The starting design is a 91-residue minibinder that lays its first strand along a strand of its target, a bacterial gamma-butyrobetaine hydroxylase-like N-terminal domain-containing protein.

Target sequence: MPRPTAITLDRTRKLLIISWDEGHQSEYPLAGLREACPCVECRGGHENMGAPPDPDVFNLIPLAPTKSYAVTKIIPVGNYALQPEWSDGHHTGIYTWAYLRGLCPCAECRKRR

Starting design: DNMDWALVDDDERGDVTVTLFASGLPPATWPLPVRSLSLAEVEARMRRIYEESAARLRGSGMFSERDMRRLRQAFRELMRAIRAHMRRLAQ

Binder Ala6, Val8 and Asp10 form backbone hydrogen bonds along target Thr5, Ile7 and Leu9, while binder Trp5 rests in a largely hydrophobic patch. The binder's second helix lies alongside, with salt bridges from its Arg70 and Arg88 to target Asp21 and Asp10, respectively. All structures and binding changes here come from a computational model of the interface, not from measurement. Mutations are always in the binder, and each candidate is compared with the baseline, the best design so far.

The first candidate is p.Asp1Glu + p.Val8Met + p.Asp9Met. Asp1 grazes target Arg3, Val8 lies against target Thr8, and Asp9 contacts target Leu9 and forms a salt bridge with target Arg11. The combination is a large loss for predicted binding. Met9 takes over Val8's backbone bonds, and binder Trp5 loses target Pro4, Ile7 and Trp97. The strand appears to slip by one residue, though no single mutation can be blamed.

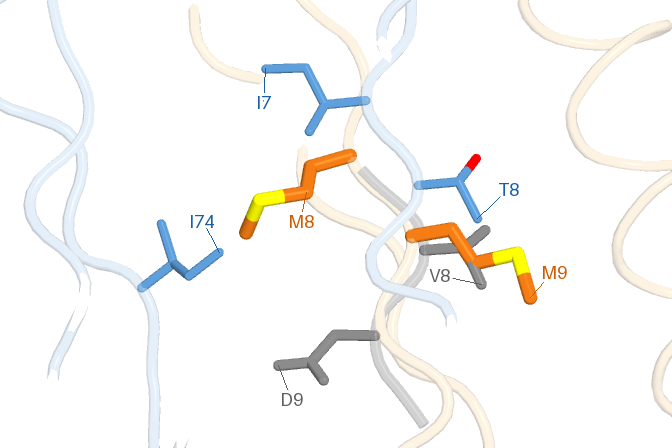
Close-up of p.Val8Met + p.Asp9Met by target Ile7, Thr8 and Ile74, with the old binder overlaid on the new pose (old side chains gray, new orange, target blue). Dashes in these pictures mark polar contacts in a single prediction; the discussion ignores those that don't recur across predictions.

The mutation p.Asp4Gly replaces an aspartate that pairs with target Arg3. Basically, it pushes modelled binding far downward. Gly4 only brushes target Thr5, the pose moves, and binder Trp5 picks up backbone bonds to target Thr5 and Ile7 while losing side-chain contacts. The missing charge and glycine's flexibility may both let the strand slide.

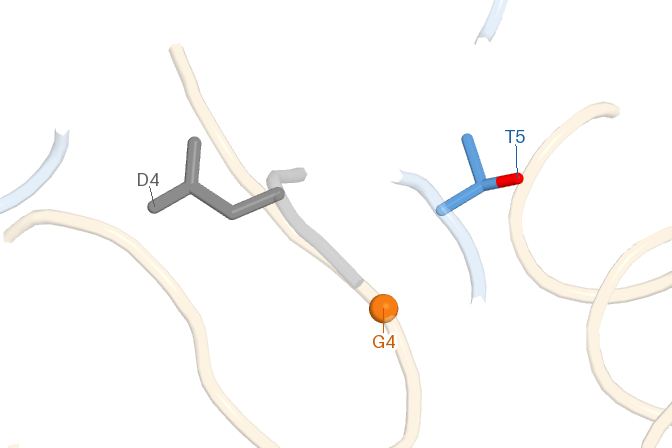
The p.Asp4Gly site beside target Thr5, with the old binder overlaid on the new pose.

In p.Arg70Leu, the original arginine bonds to target Asp21 and the backbone of target Pro4, but sits near the like-charged target Arg3. This variant's predicted engagement with the target remains about steady. Leu70 makes only glancing contact with target Thr5, so relief from repulsion may offset the lost bonds. The baseline stays unchanged.

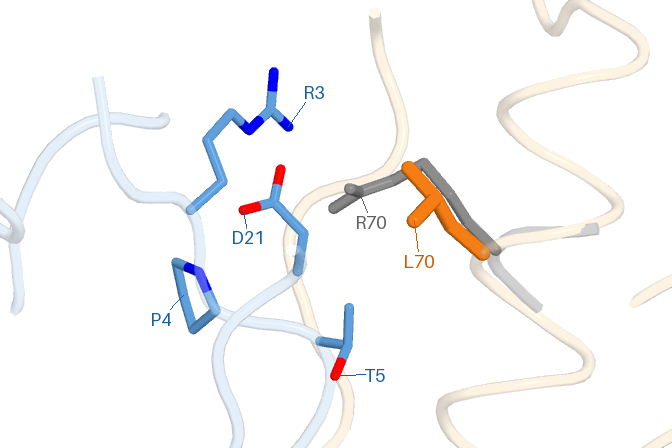
The p.Arg70Leu site with target Arg3, Pro4, Thr5 and Asp21.

Next is p.Ser23His + p.Arg66Gln + p.Ala74Gln. Ser23, in a loop, skims target Asn79. On the second helix, Arg66 has no consistent partner and Ala74 lightly meets target Thr5 and Ala6. Here is the call: predicted binding is sharply down. The model finds no reliable placement for the binder. Crowding at position 74 is plausible, but that change is not isolated.

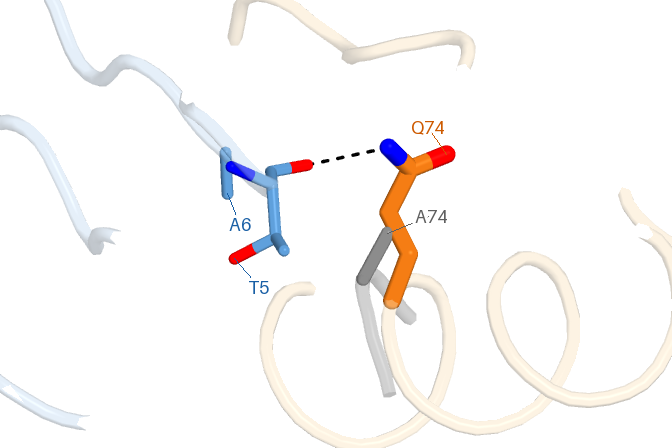
The p.Ala74Gln site facing target Thr5 and Ala6.

With p.Trp5Arg, the change falls on the ring that contacts target Pro4, Thr5, Ile7, Leu82 and Trp97. This variant is predicted to bind much less tightly than the baseline, and its position is uncertain. A flexible, charged side chain is probably a poor substitute for a broad aromatic surface in this patch.

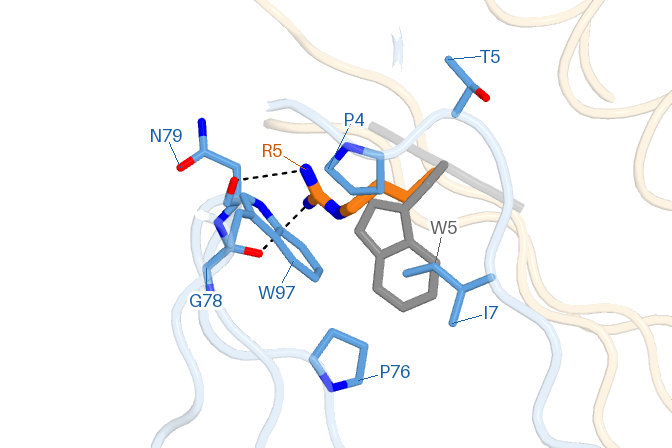
The p.Trp5Arg site among target Pro4, Ile7, Pro76 and Trp97.

The candidate p.Ala6Arg alters a strand residue whose backbone pairs with target Thr5 and Ile7. Here the mutation greatly lowers computed binding, and no dependable complex emerges. Strand side chains alternate faces, so arginine likely points away from binder Trp5 and toward the binder's helix, where room may be scarce.

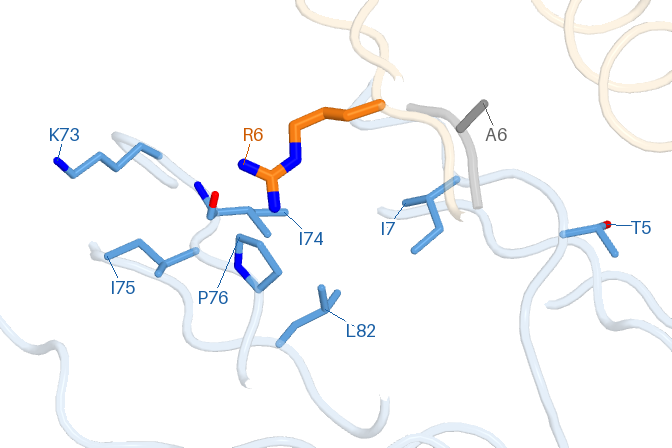
The p.Ala6Arg variant overlaid on the earlier pose, near target Thr5, Ile7, Ile74 and Pro76.

In p.Trp5Tyr + p.Asp9Trp + p.Glu77Phe, the original residues meet the target's hydrophobic patch, its Leu9 and Arg11, and its Ser19, respectively. The set is a heavy loss for predicted binding. No trustworthy contacts are available to explain it, though the smaller ring and the removal of a salt bridge could each contribute.

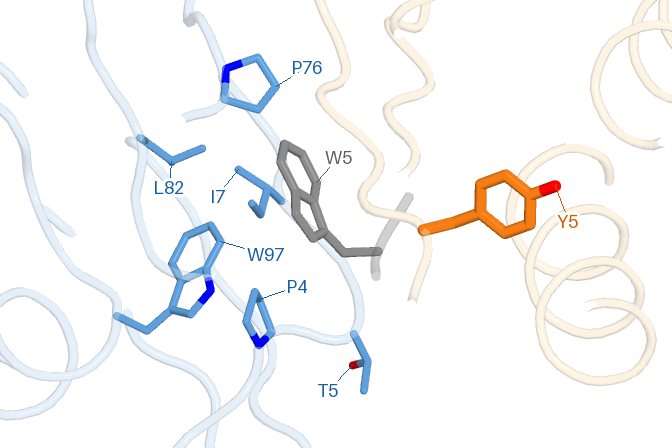
The p.Trp5Tyr site with target Pro4, Ile7, Leu82 and Trp97.

The candidate p.Leu7Lys + p.Val8Phe + p.Ala81Thr changes Leu7, which leans on target Ile7, and two neighbours of target Thr8: Val8 and, more loosely, Ala81. Together they push expected binding steeply downward, leaving the pose unresolved. Charge beside a hydrophobic residue, or extra bulk between strand and helix, may disturb the pairing.

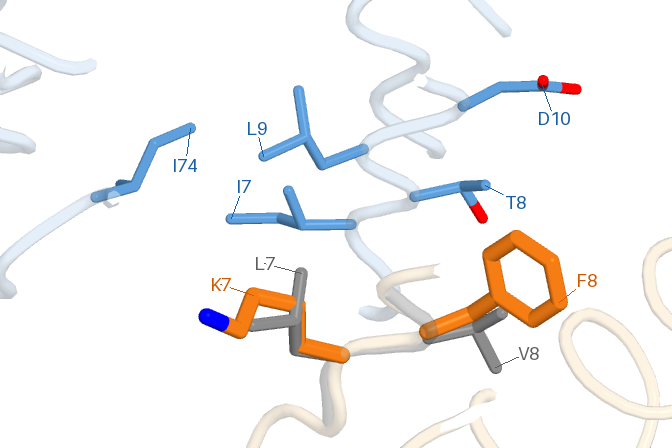
The p.Leu7Lys + p.Val8Phe sites along target Ile7, Thr8 and Leu9.

The mutation p.Leu7Pro replaces that same partner of target Ile7 on its own. The variant's predicted engagement fades badly, and the model cannot place it with confidence. Proline lacks an amide hydrogen and restricts the backbone, so it probably distorts the pairing strand.

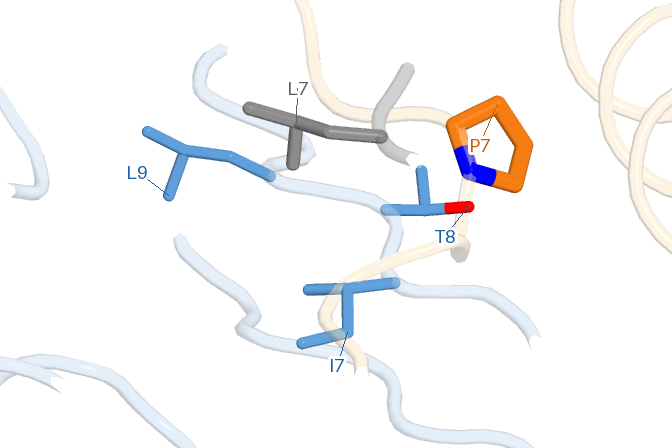
The p.Leu7Pro variant overlaid on the earlier pose, beside target Ile7, Thr8 and Leu9.

In p.Asp1Trp + p.Asp9Val + p.Phe21Val, Asp1 starts near target Arg3, Asp9 pairs with target Arg11, and Phe21, on the second strand, covers target Pro76. The computed call is that binding is far down. No clear pose results. Removing the salt bridge and shrinking the group against the proline are both possible causes.

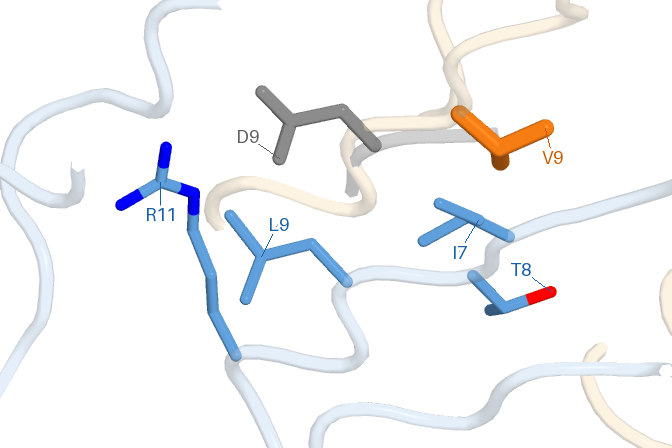
The p.Asp9Val site overlaid on the earlier pose, with target Ile7, Thr8, Leu9 and Arg11.

The combination p.Ala6Arg + p.Asp9Ser + p.Arg70Met alters a strand-pairing residue and the partners of target Arg11 and Asp21. It is expected to bind far more weakly than the baseline, with no settled arrangement. Since p.Ala6Arg alone also fares badly, it may be enough to explain this.

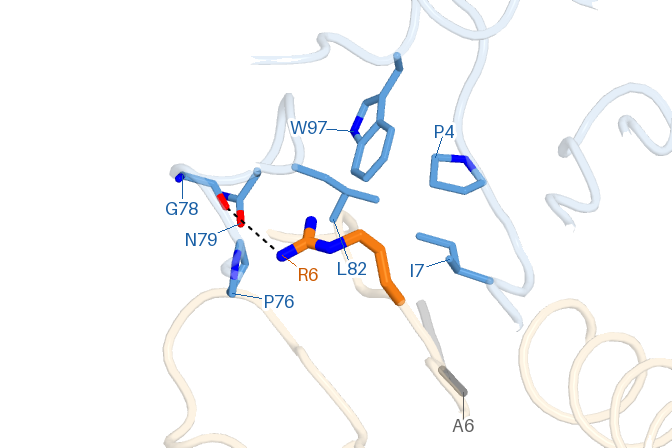
The p.Ala6Arg site with target Pro4, Ile7, Pro76 and Trp97.

With p.Ala74Lys, a long, charged side chain replaces the helix methyl group just reaching target Thr5 and Ala6. Here the change lowers modelled binding severely. The new contacts are uncertain, but the helix may pass too close to the target strand to accommodate lysine.

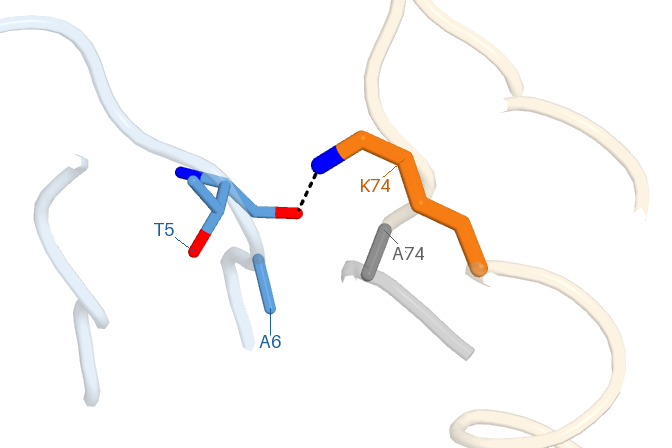
The p.Ala74Lys site opposite target Thr5 and Ala6.

The candidate p.Ala6Ile + p.Phe21Met + p.Ala74Tyr changes both alanines near target Thr5, plus the ring on target Pro76. It is a major loss for predicted binding and yields no convincing pose. This fits limited space at binder positions 6 and 74, although the effects cannot be separated.

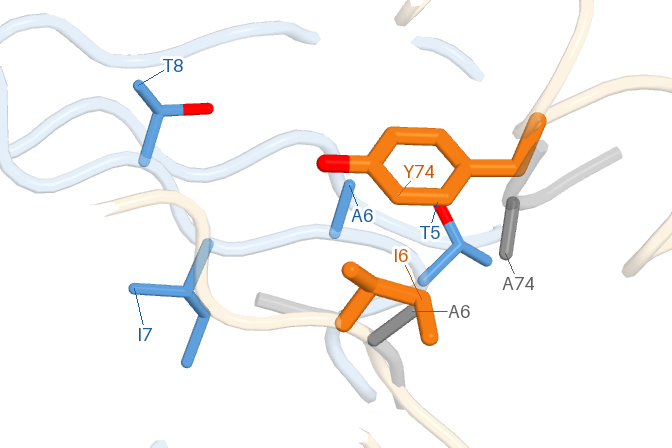
The p.Ala6Ile + p.Ala74Tyr sites along target Thr5, Ala6, Ile7 and Thr8.

The mutation p.Val8Ala trims the side chain lying against target Thr8. It pushes predicted binding upward and is carried into a new baseline. Ala8 gives up that contact but keeps its backbone bonds to target Ile7 and Leu9, while binder Ala74 now nestles against target Thr5. The smaller residue may let the helix settle closer.

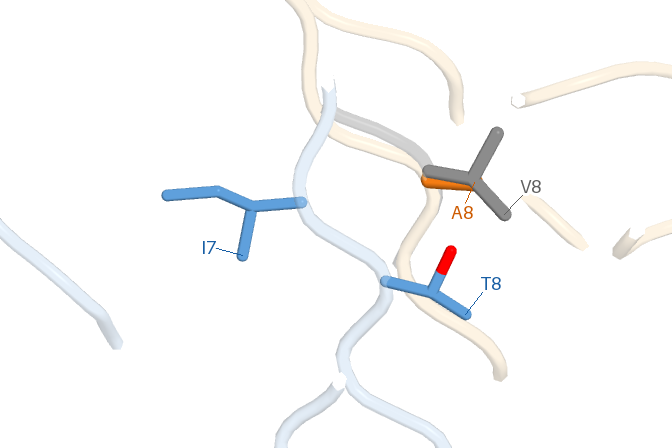
The p.Val8Ala site beside target Ile7 and Thr8.

On that baseline comes p.Leu7Ile + p.Asp9Met + p.Arg88Trp. Leu7 contacts target Ile7, Asp9 meets target Leu9 and Arg11, and Arg88 pairs with target Asp10 while lying against target Arg13. Modelled engagement falls away sharply. The binder shifts: its Met9 forms backbone bonds with target Ile7 and Leu9, its Trp88 meets target Thr12, and its Trp5 loses target Pro4, Ile7 and Leu82. Both candidates containing Met9 thus slip, which casts suspicion on it without isolating it.

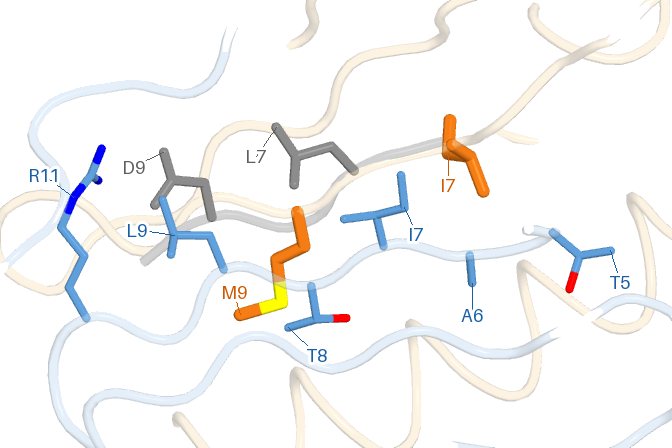
The p.Leu7Ile + p.Asp9Met sites along target Ala6, Ile7, Thr8, Leu9 and Arg11.

Also built on the Ala8 baseline is p.Ala8Val + p.Asp10Ile + p.Glu77Asp. Ala8 pairs with the target strand, and Glu77 touches target Ser19. Binder Asp10 hydrogen-bonds to target Leu9, Arg11 and Thr12 but lies near the target's own Asp10. The call is that predicted binding is up, and all three mutations are kept. Val8 regains target Thr8. Ile10 rests against target Thr8 and Asp10 and makes backbone bonds with target Leu9 and Arg11. Asp77 keeps target Ser19 and adds a hydrogen bond to target Thr5, while binder Asp9 loses its contact with target Leu9. Replacing a repelling charge with a strand-favoring residue plausibly helps, but the credit belongs to the set.

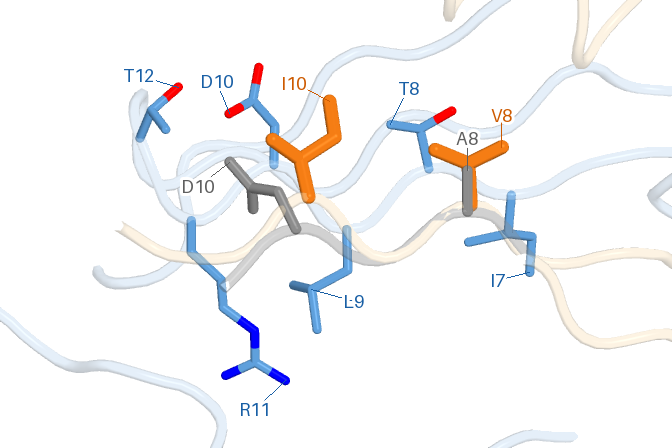
The p.Ala8Val + p.Asp10Ile sites along target Ile7 through Thr12.

This candidate is the best overall, with predicted binding far above the start. Because position 8 returns to valine, its net change is p.Asp10Ile + p.Glu77Asp.

Final design: DNMDWALVDIDERGDVTVTLFASGLPPATWPLPVRSLSLAEVEARMRRIYEESAARLRGSGMFSERDMRRLRQAFRDLMRAIRAHMRRLAQ

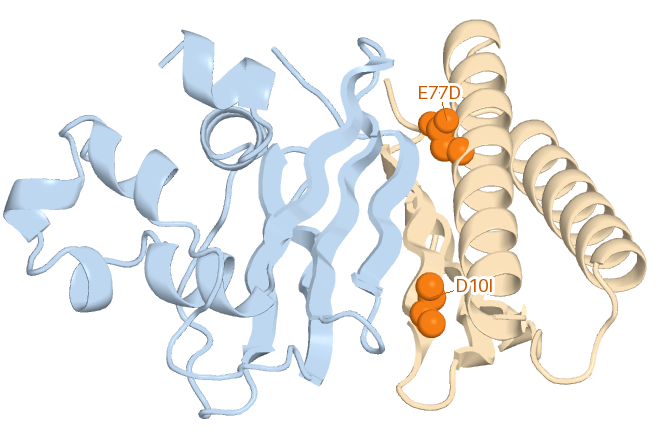
The whole final complex, with the target pale blue, the binder pale orange, and the side chains of p.Asp10Ile + p.Glu77Asp as orange spheres.

Against this target, the predictions favor a binder strand held in register, with positions 6, 8 and 10 pairing along target Thr5 to Arg11. On the binder, they favor tryptophan at 5 for the hydrophobic patch, leucine at 7, and acidic residues at 4 and 9 facing target Arg3 and Arg11. Positions 6 and 74 do best small, and position 8 accepts alanine or valine. Binder Ile10 and Asp77 are supported as part of a set, and the case for keeping its Asp9, Phe21 and Arg88 likewise rests on combined mutations. Position 70 tolerates leucine. The changes to avoid are glycine or proline in the pairing strand, a charge replacing Trp5, and bulky side chains where the binder's strand and helix meet the target.